User: My starting design is a 67-residue helical minibinder against a DUF3800 domain-containing protein from Lactobacillaceae.

Target: MSKKFVYIDESGNFGSDGRYFTIAAIEVSESNHQKLIRNMRRITGQVKRNFPSIATSLGEVKAANSDIVIREYVIRKIVNSYFVVRYITVDLTKIDSKLLENQNILYNYLVSYIVKPVIKHLGDGDRLEFYIDERNQAVKNGFNIDEYIKHLAWFEMKKYTLGIEVKSVKSHKFEGIQVADFIAHAIQCKFEYNYEPFLDKIRPRIGTRQHFPYKEFGK

Starting binder: MREFTIFMIKHLDEYTKDIGNIDKKIEKAKKLYKEKFGLEDKEKLEKFTIFLTNLRKLYNIDKKEQQ

Computed backbone of the complex, before any changes:
């Protein structure tokens, strides 16, 4: 019996002026979970000591509020604990307008590309905990991602006894979400600005890399 | 907007490849910024100044962690 934790966050959104939208999942084993938490806590502590004005009123260091220098520091230190990155990036300029009108369907479909690899190698008696920022589009817009992930795992993938929990959480309380926040933003930076050094630092951790739509992406 | 972001990215990338003399790197960045963007856009200049301040802080953090 094994247990895994998956932290999901986004960079961009379906209504943004940006071209790309990224969903990233950080998969971490139970044995590496506390190491990830302690490492991120050390990193954000150092950031707050040296750049005190960037923390939110709740004391969180977020990628969107951090300039590129701070994001670079965080990204190269995040890899001091072991986890697997699974992501999908969408080229919004290549998506059919009818599909974009069905954000719930599109979002959950994109999520399937990054959660299927996690579920695929789990079996009976295993446990899987998903953590999603309560401010994500999936939660705010009511995309029913909890029901979708469970249906995907139990019904479509036939993992009938896989224990699945999906939790919507406040990011300032969960270091795993903070890791996912910075990684999603780093991936987005590669596609929006063609700045690959952030992605290069996490490349050894990438287990899933998906570009949607597959044939039209980036063209 | 994209041009300015790419400019800052380039200088951060050069820093990460060699943590050498931060003062020389900052002076080089200031010279190139003036040549490319001028000094009339106050908002952009403020963002650039904050970038340079944070780059120097990162240098200090990195020097401590190398020991």
């Amino acid at each position: 019996m094994s247990k895994k934790f998956v932290y999901i966050d986004e960079s961009g959104n379906f209504g943004s002026d940006g071209r790309y939208f990224t969903i990233a999942a950080i998969e971490v084993s139970e044995s590496n979970h506390q190491k990830l938490i302690r490492n991120m806590r050390r990193i954000t502590g150092q950031v707050k000591r040296n750049f005190p004005s960037i923390a939110t009123s709740l004391g969180e260091v977020k990628a969107a509020n951090s300039d590129i220098v701070i994001r670079e520091y965080v990204i190269r230190k995040i890899v001091n604990s072991y986890f697997v990155v699974r992501y999908i990036t969408v080229d919004l300029t290549k998506i059919d307008s009818k599909l974009l009108e069905n954000q719930n369907i599109l979002y959950n479909y994109l999520v399937s590309y990054i959660v299927k690899p996690v579920i695929k190698h789990l079996g009976d008696g295993d446990r899987l905990e998903f953590y999603i920022d309560e401010r994500n589009q999936a939660v705010k817009n009511g995309f029913n991602i909890d029901e979708y992930i469970k249906h995907l795992a139990w019904f479509e993938m036939k993992k009938y006894t896989l224990g699945i929990e999906v939790k919507s959480v406040k990011s300032h309380k969960f270091e795993g979400i903070q890791v996912a926040d910075f990684i999603a933003h780093a991936i987005q930076c590669k596609f929006e600005y063609n700045y690959e050094p952030f992605l290069d630092k996490i490349r050894p951790r990438i287990g899933t890399r998906q570009h949607f739509p597959y044939k039209e992406f980036g063209k | 907007m994209r041009e300015f972001t790419i400019f800052m990215i380039k200088h951060l990338d050069e820093y990460t490849k060699d943590i050498g003399n931060i003062d020389k790197k900052i002076e080089k960045a200031k010279k190139l910024y003036k040549e490319k963007f001028g000094l009339e856009d106050k908002e952009k200049l403020e963002k650039f100044t904050i970038f340079l301040t944070n780059l120097r802080k990162l240098y200090n953090i990195d020097k401590k962690e190398q020991q």

How does it sit on the target?

Advisor: None of these binders has been made or assayed, so every structure and binding effect is a prediction. On binder helix 1, R2, T5, I9, L12, D13 and T16 cover a patch formed by target I68, V69, E72, E192, Y193 and Y195. On helix 3, binder F51, N54, L55, K57, L58 and I61 lie around target V69, Y73 and the target's own F51. Binder D62 and E65 add salt bridges to target R76 and K77.

User: If you tried L12N in the binder, what would you anticipate for binding?

Advisor: A predicted decline, so the parent sequence stays. Leucine rests against target I68, V69 and E72, while asparagine loses I68. A polar amide is probably a poor partner for this largely hydrophobic patch.

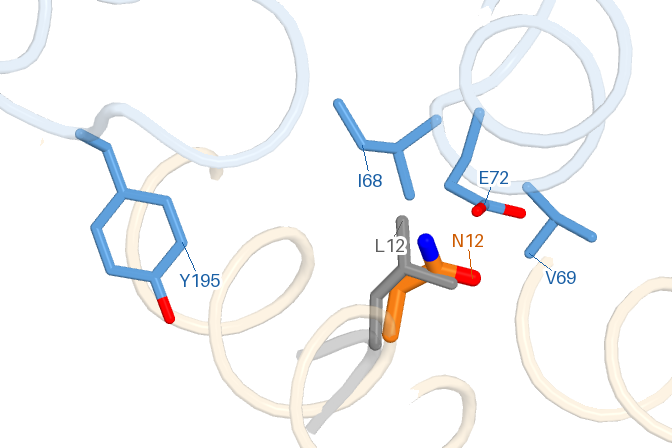
L12N, with the old side chain in gray, the new one in orange, and target I68, V69, E72 and Y195 in blue. These views use one predicted model apiece and draw its polar contacts as dashes; the text goes by what most predictions agree on, which may be fewer bonds.

User: True or false: T5I makes it a weaker binder.

Advisor: False; predicted binding barely shifts, and T5 stays. Both side chains lean on target Y193, and the more hydrophobic isoleucine finds no additional partner.

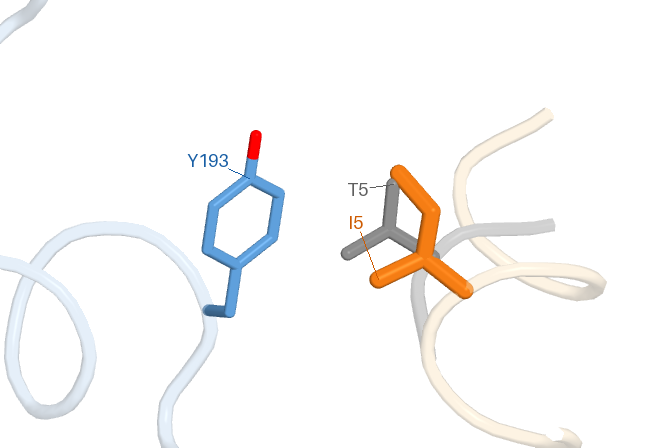
T5I beside target Y193.

User: Tell me if L55M compromises binding.

Advisor: No, modelled binding is about the same, though the swap isn't kept. Leucine sits against target V69, which methionine only grazes. Elsewhere, binder E65 gains a salt bridge to target R42, while contacts such as binder T5 with target Y193 drop away.

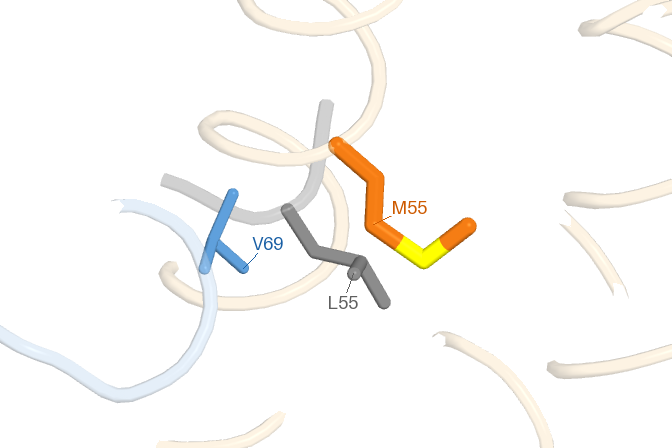
L55M beside target V69.

User: What would you expect from I9F?

Advisor: A large predicted improvement, and this mutant becomes the parent sequence. Isoleucine touches target I68, Y193 and Y195. Phenylalanine keeps those and also reaches C189 and F198. The larger ring probably fills an aromatic-lined pocket that isoleucine leaves partly empty.

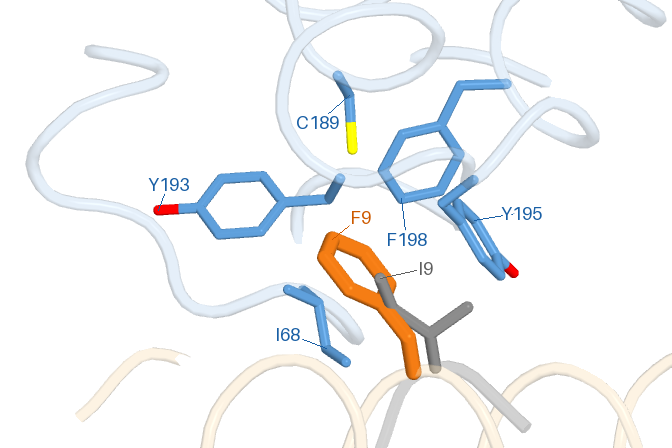
I9F among target I68, C189, Y193, Y195 and F198.

User: True or false: adding G20S weakens binding.

Advisor: False, it is predicted to bind more strongly, so the parent sequence now carries I9F+G20S. Neither residue at this loop position makes lasting contact with the target, so the interface doesn't explain the gain. Serine might restrain a loop that glycine leaves flexible.

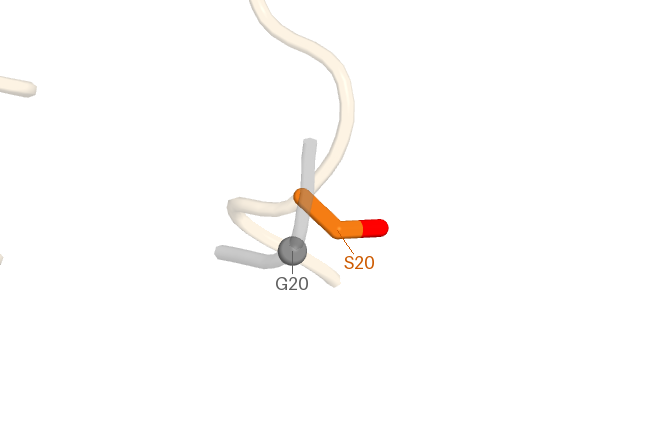
G20S, with no target residue near enough to show.

User: Does N54K compromise binding?

Advisor: Yes, severely in the prediction, so N54 stays. Asparagine lies against target F51, D67 and V69 and hydrogen-bonds to D67. Lysine keeps those neighbors and forms a salt bridge with D67 instead. Pairing charges looks attractive, but the short, neutral amide may fit better and cost less to shield from water.

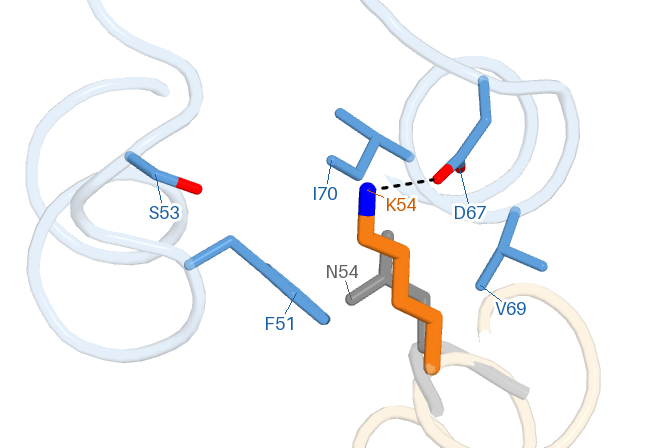
N54K with target F51, S53, D67, V69 and I70.

User: If you tried T16N, what would happen to binding?

Advisor: Essentially no predicted change, and T16 stays. Threonine's contact with target E72 gives way to a hydrogen bond with target R76, while binder L58 loses touch with target Y73. The gain and losses may cancel.

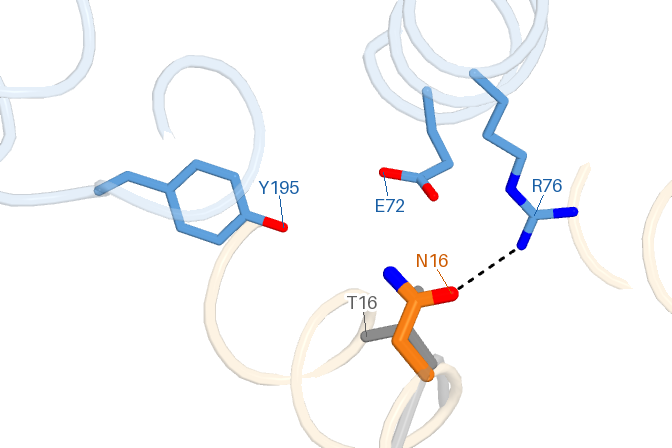
T16N near target E72, R76 and Y195.

User: True or false: F9Y gives a weaker binder.

Advisor: True, it is predicted to be weaker, so F9 remains. Tyrosine keeps all of phenylalanine's neighbors and adds a hydrogen bond to target R71. Placing a hydroxyl in this mostly nonpolar pocket may cost more than that bond repays.

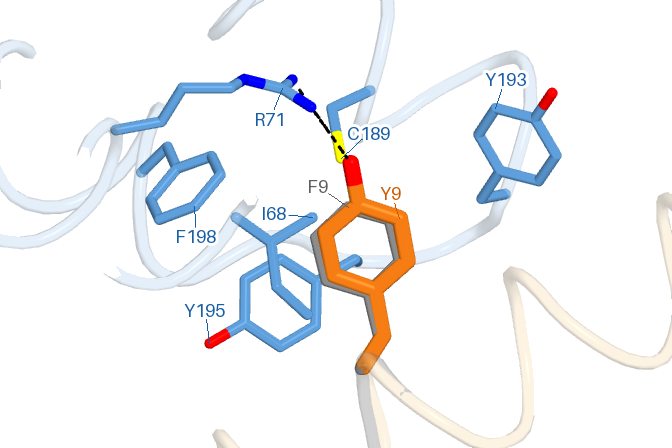
F9Y among target I68, R71, C189, Y193, Y195 and F198.

User: Tell me whether F9S hurts binding.

Advisor: Yes, computed binding falls sharply, and the mutant is dropped. Serine retains only target Y195, giving up I68, C189, Y193 and F198. Binder R2, T5 and L12 also lose contacts in that region, suggesting that the ring helps seat much of helix 1.

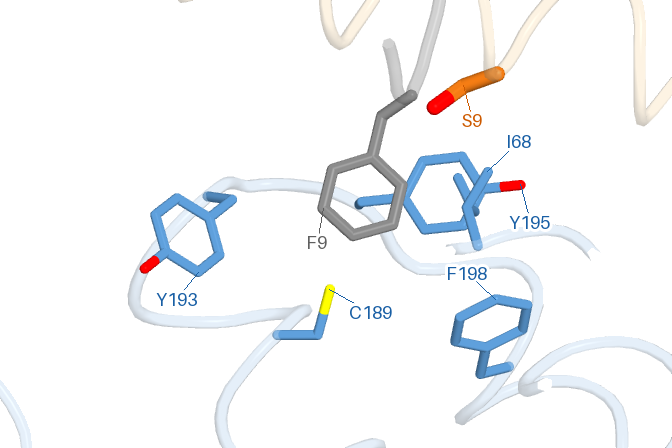
F9S with target I68, C189, Y193, Y195 and F198.

User: What outcome would you anticipate for L55R?

Advisor: A steep predicted decline, so L55 stays. Arginine hardly reaches target V69, leucine's partner. Methionine loosens that contact too without a penalty, so the likelier problem is a charge in a hydrophobic spot.

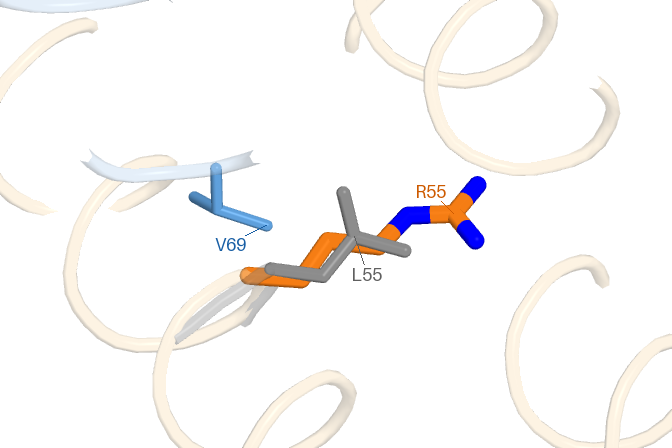
L55R beside target V69.

User: True or false: L12N weakens binding when the parent sequence carries I9F+G20S.

Advisor: True, and here the predicted loss is large, so L12 is retained. In this parent sequence, leucine touches target I68, E72 and F198, whereas asparagine merely brushes E72. Binder F9 also meets target I68 and F198, so L12 and F9 probably form one hydrophobic surface that the amide interrupts.

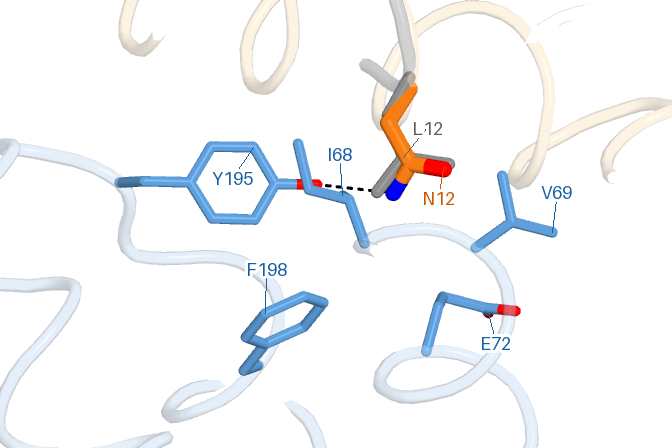
L12N with target I68, V69, E72, Y195 and F198.

User: Is binding compromised by T16W?

Advisor: Yes, it is predicted to weaken, and the swap is set aside. Tryptophan contacts target E72 just as threonine does and gains nothing else. The contacts don't explain the decline, though a bulky ring may suit this charged surface less than threonine or asparagine.

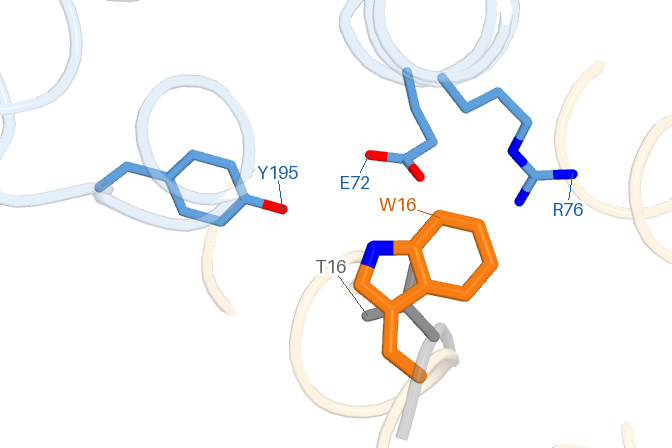
T16W near target E72, R76 and Y195.

User: If you tried K25F, what would you expect?

Advisor: A large decline in modelled binding, so K25 stays. This position is on binder helix 2, and neither residue steadily touches the target. Contacts shift elsewhere, with binder L58 losing target R76, but none clearly explains the drop. An effect on the binder's own fold is possible.

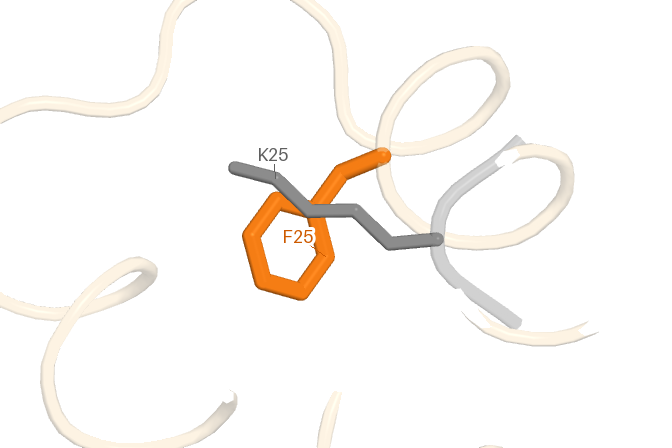
K25F, with no target residue close enough to appear.

User: True or false: L58W makes binding weaker.

Advisor: True, according to the prediction, and L58 remains. Leucine nestles against target V69, Y73 and R76. Tryptophan trades Y73 for E72, and the salt bridge from binder D62 to target R76 disappears. The big ring may crowd that pairing.

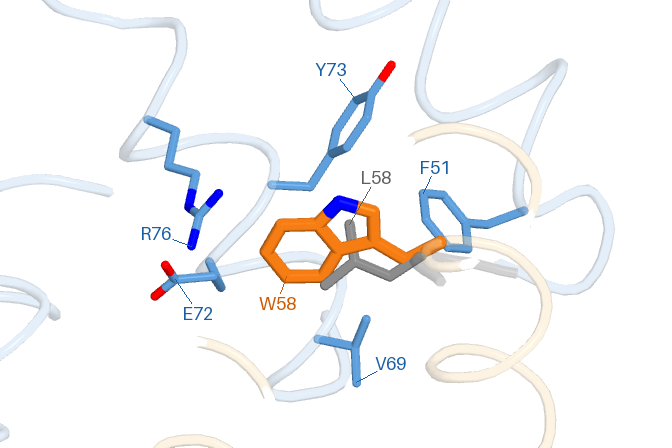
L58W with target F51, V69, E72, Y73 and R76.

User: Tell me if R2K compromises binding.

Advisor: No, predicted binding is intact but no better, so R2 stays. Both residues hydrogen-bond to the backbone of target E192 and lie along target Y193. Either long, positive side chain seems to serve.

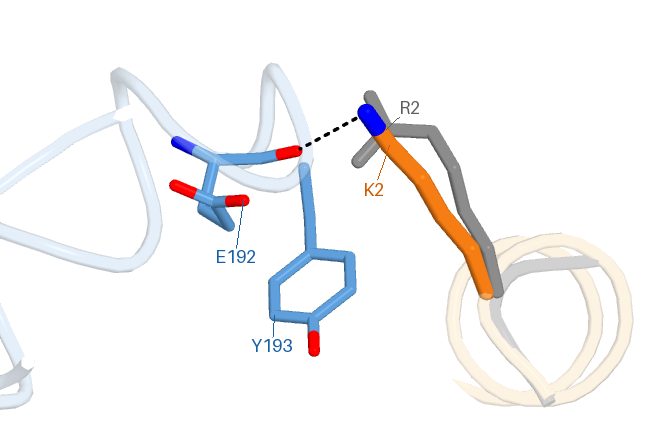
R2K beside target E192 and Y193.

User: What would you anticipate from L55D?

Advisor: A large predicted decline, leaving the parent sequence unchanged. Aspartate still touches target V69, but neighboring binder N54 loses its close fit against target D67 and V69. With methionine tolerated and both charges heavily penalized, position 55 appears to need a nonpolar side chain.

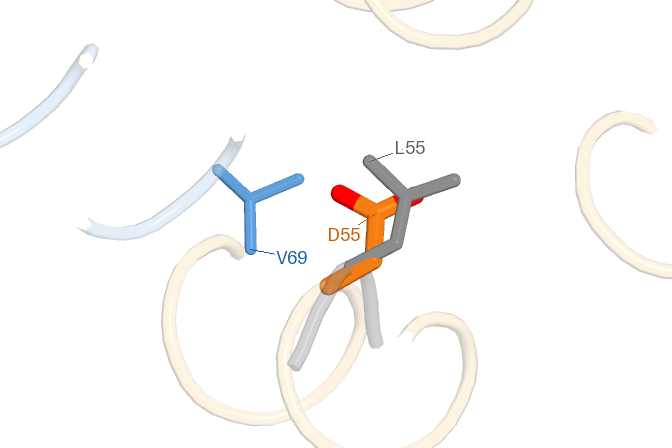
L55D beside target V69.

User: Which design comes out best overall?

Advisor: I9F+G20S, which is predicted to bind far better than the start and has a confidently modelled interface.

Its sequence: MREFTIFMFKHLDEYTKDISNIDKKIEKAKKLYKEKFGLEDKEKLEKFTIFLTNLRKLYNIDKKEQQ

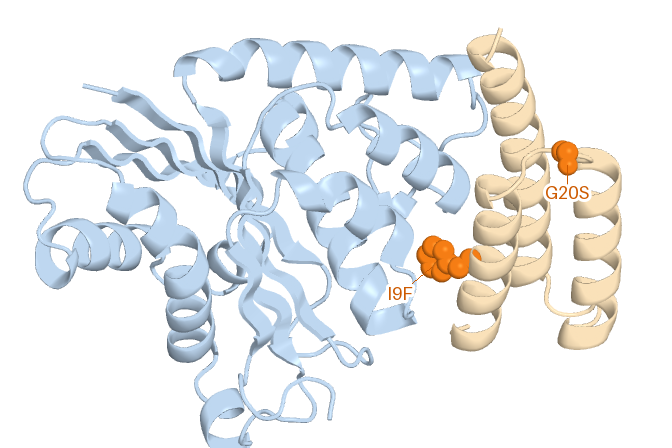
The whole complex, with the target in pale blue, the binder in pale orange, and the I9F+G20S side chains as orange spheres.

User: So what does this target want from a binder?

Advisor: The predictions favor a hydrophobic center built from binder helices 1 and 3. Phenylalanine at position 9 suits the pocket of target I68, C189, Y193, Y195 and F198 better than isoleucine, tyrosine or serine. Binder L12 extends that surface, while leucine or methionine at 55 and leucine at 58 suit the region around target V69.

Around that center, they favor binder N54 hydrogen-bonding to target D67, and the best design keeps salt bridges from binder D62 and E65 to target R76 and K77. The binder has some latitude, with arginine or lysine at 2, threonine or isoleucine at 5, and threonine or asparagine at 16. Away from the interface, serine is preferred to glycine at 20, and lysine to phenylalanine at 25.

They argue against small polar residues at binder positions 9 and 12, either charge at 55, lysine at 54, and tryptophan at 16 or 58. In these mutants, a well-fitted nonpolar side chain does more for predicted binding than an added hydrogen bond or salt bridge.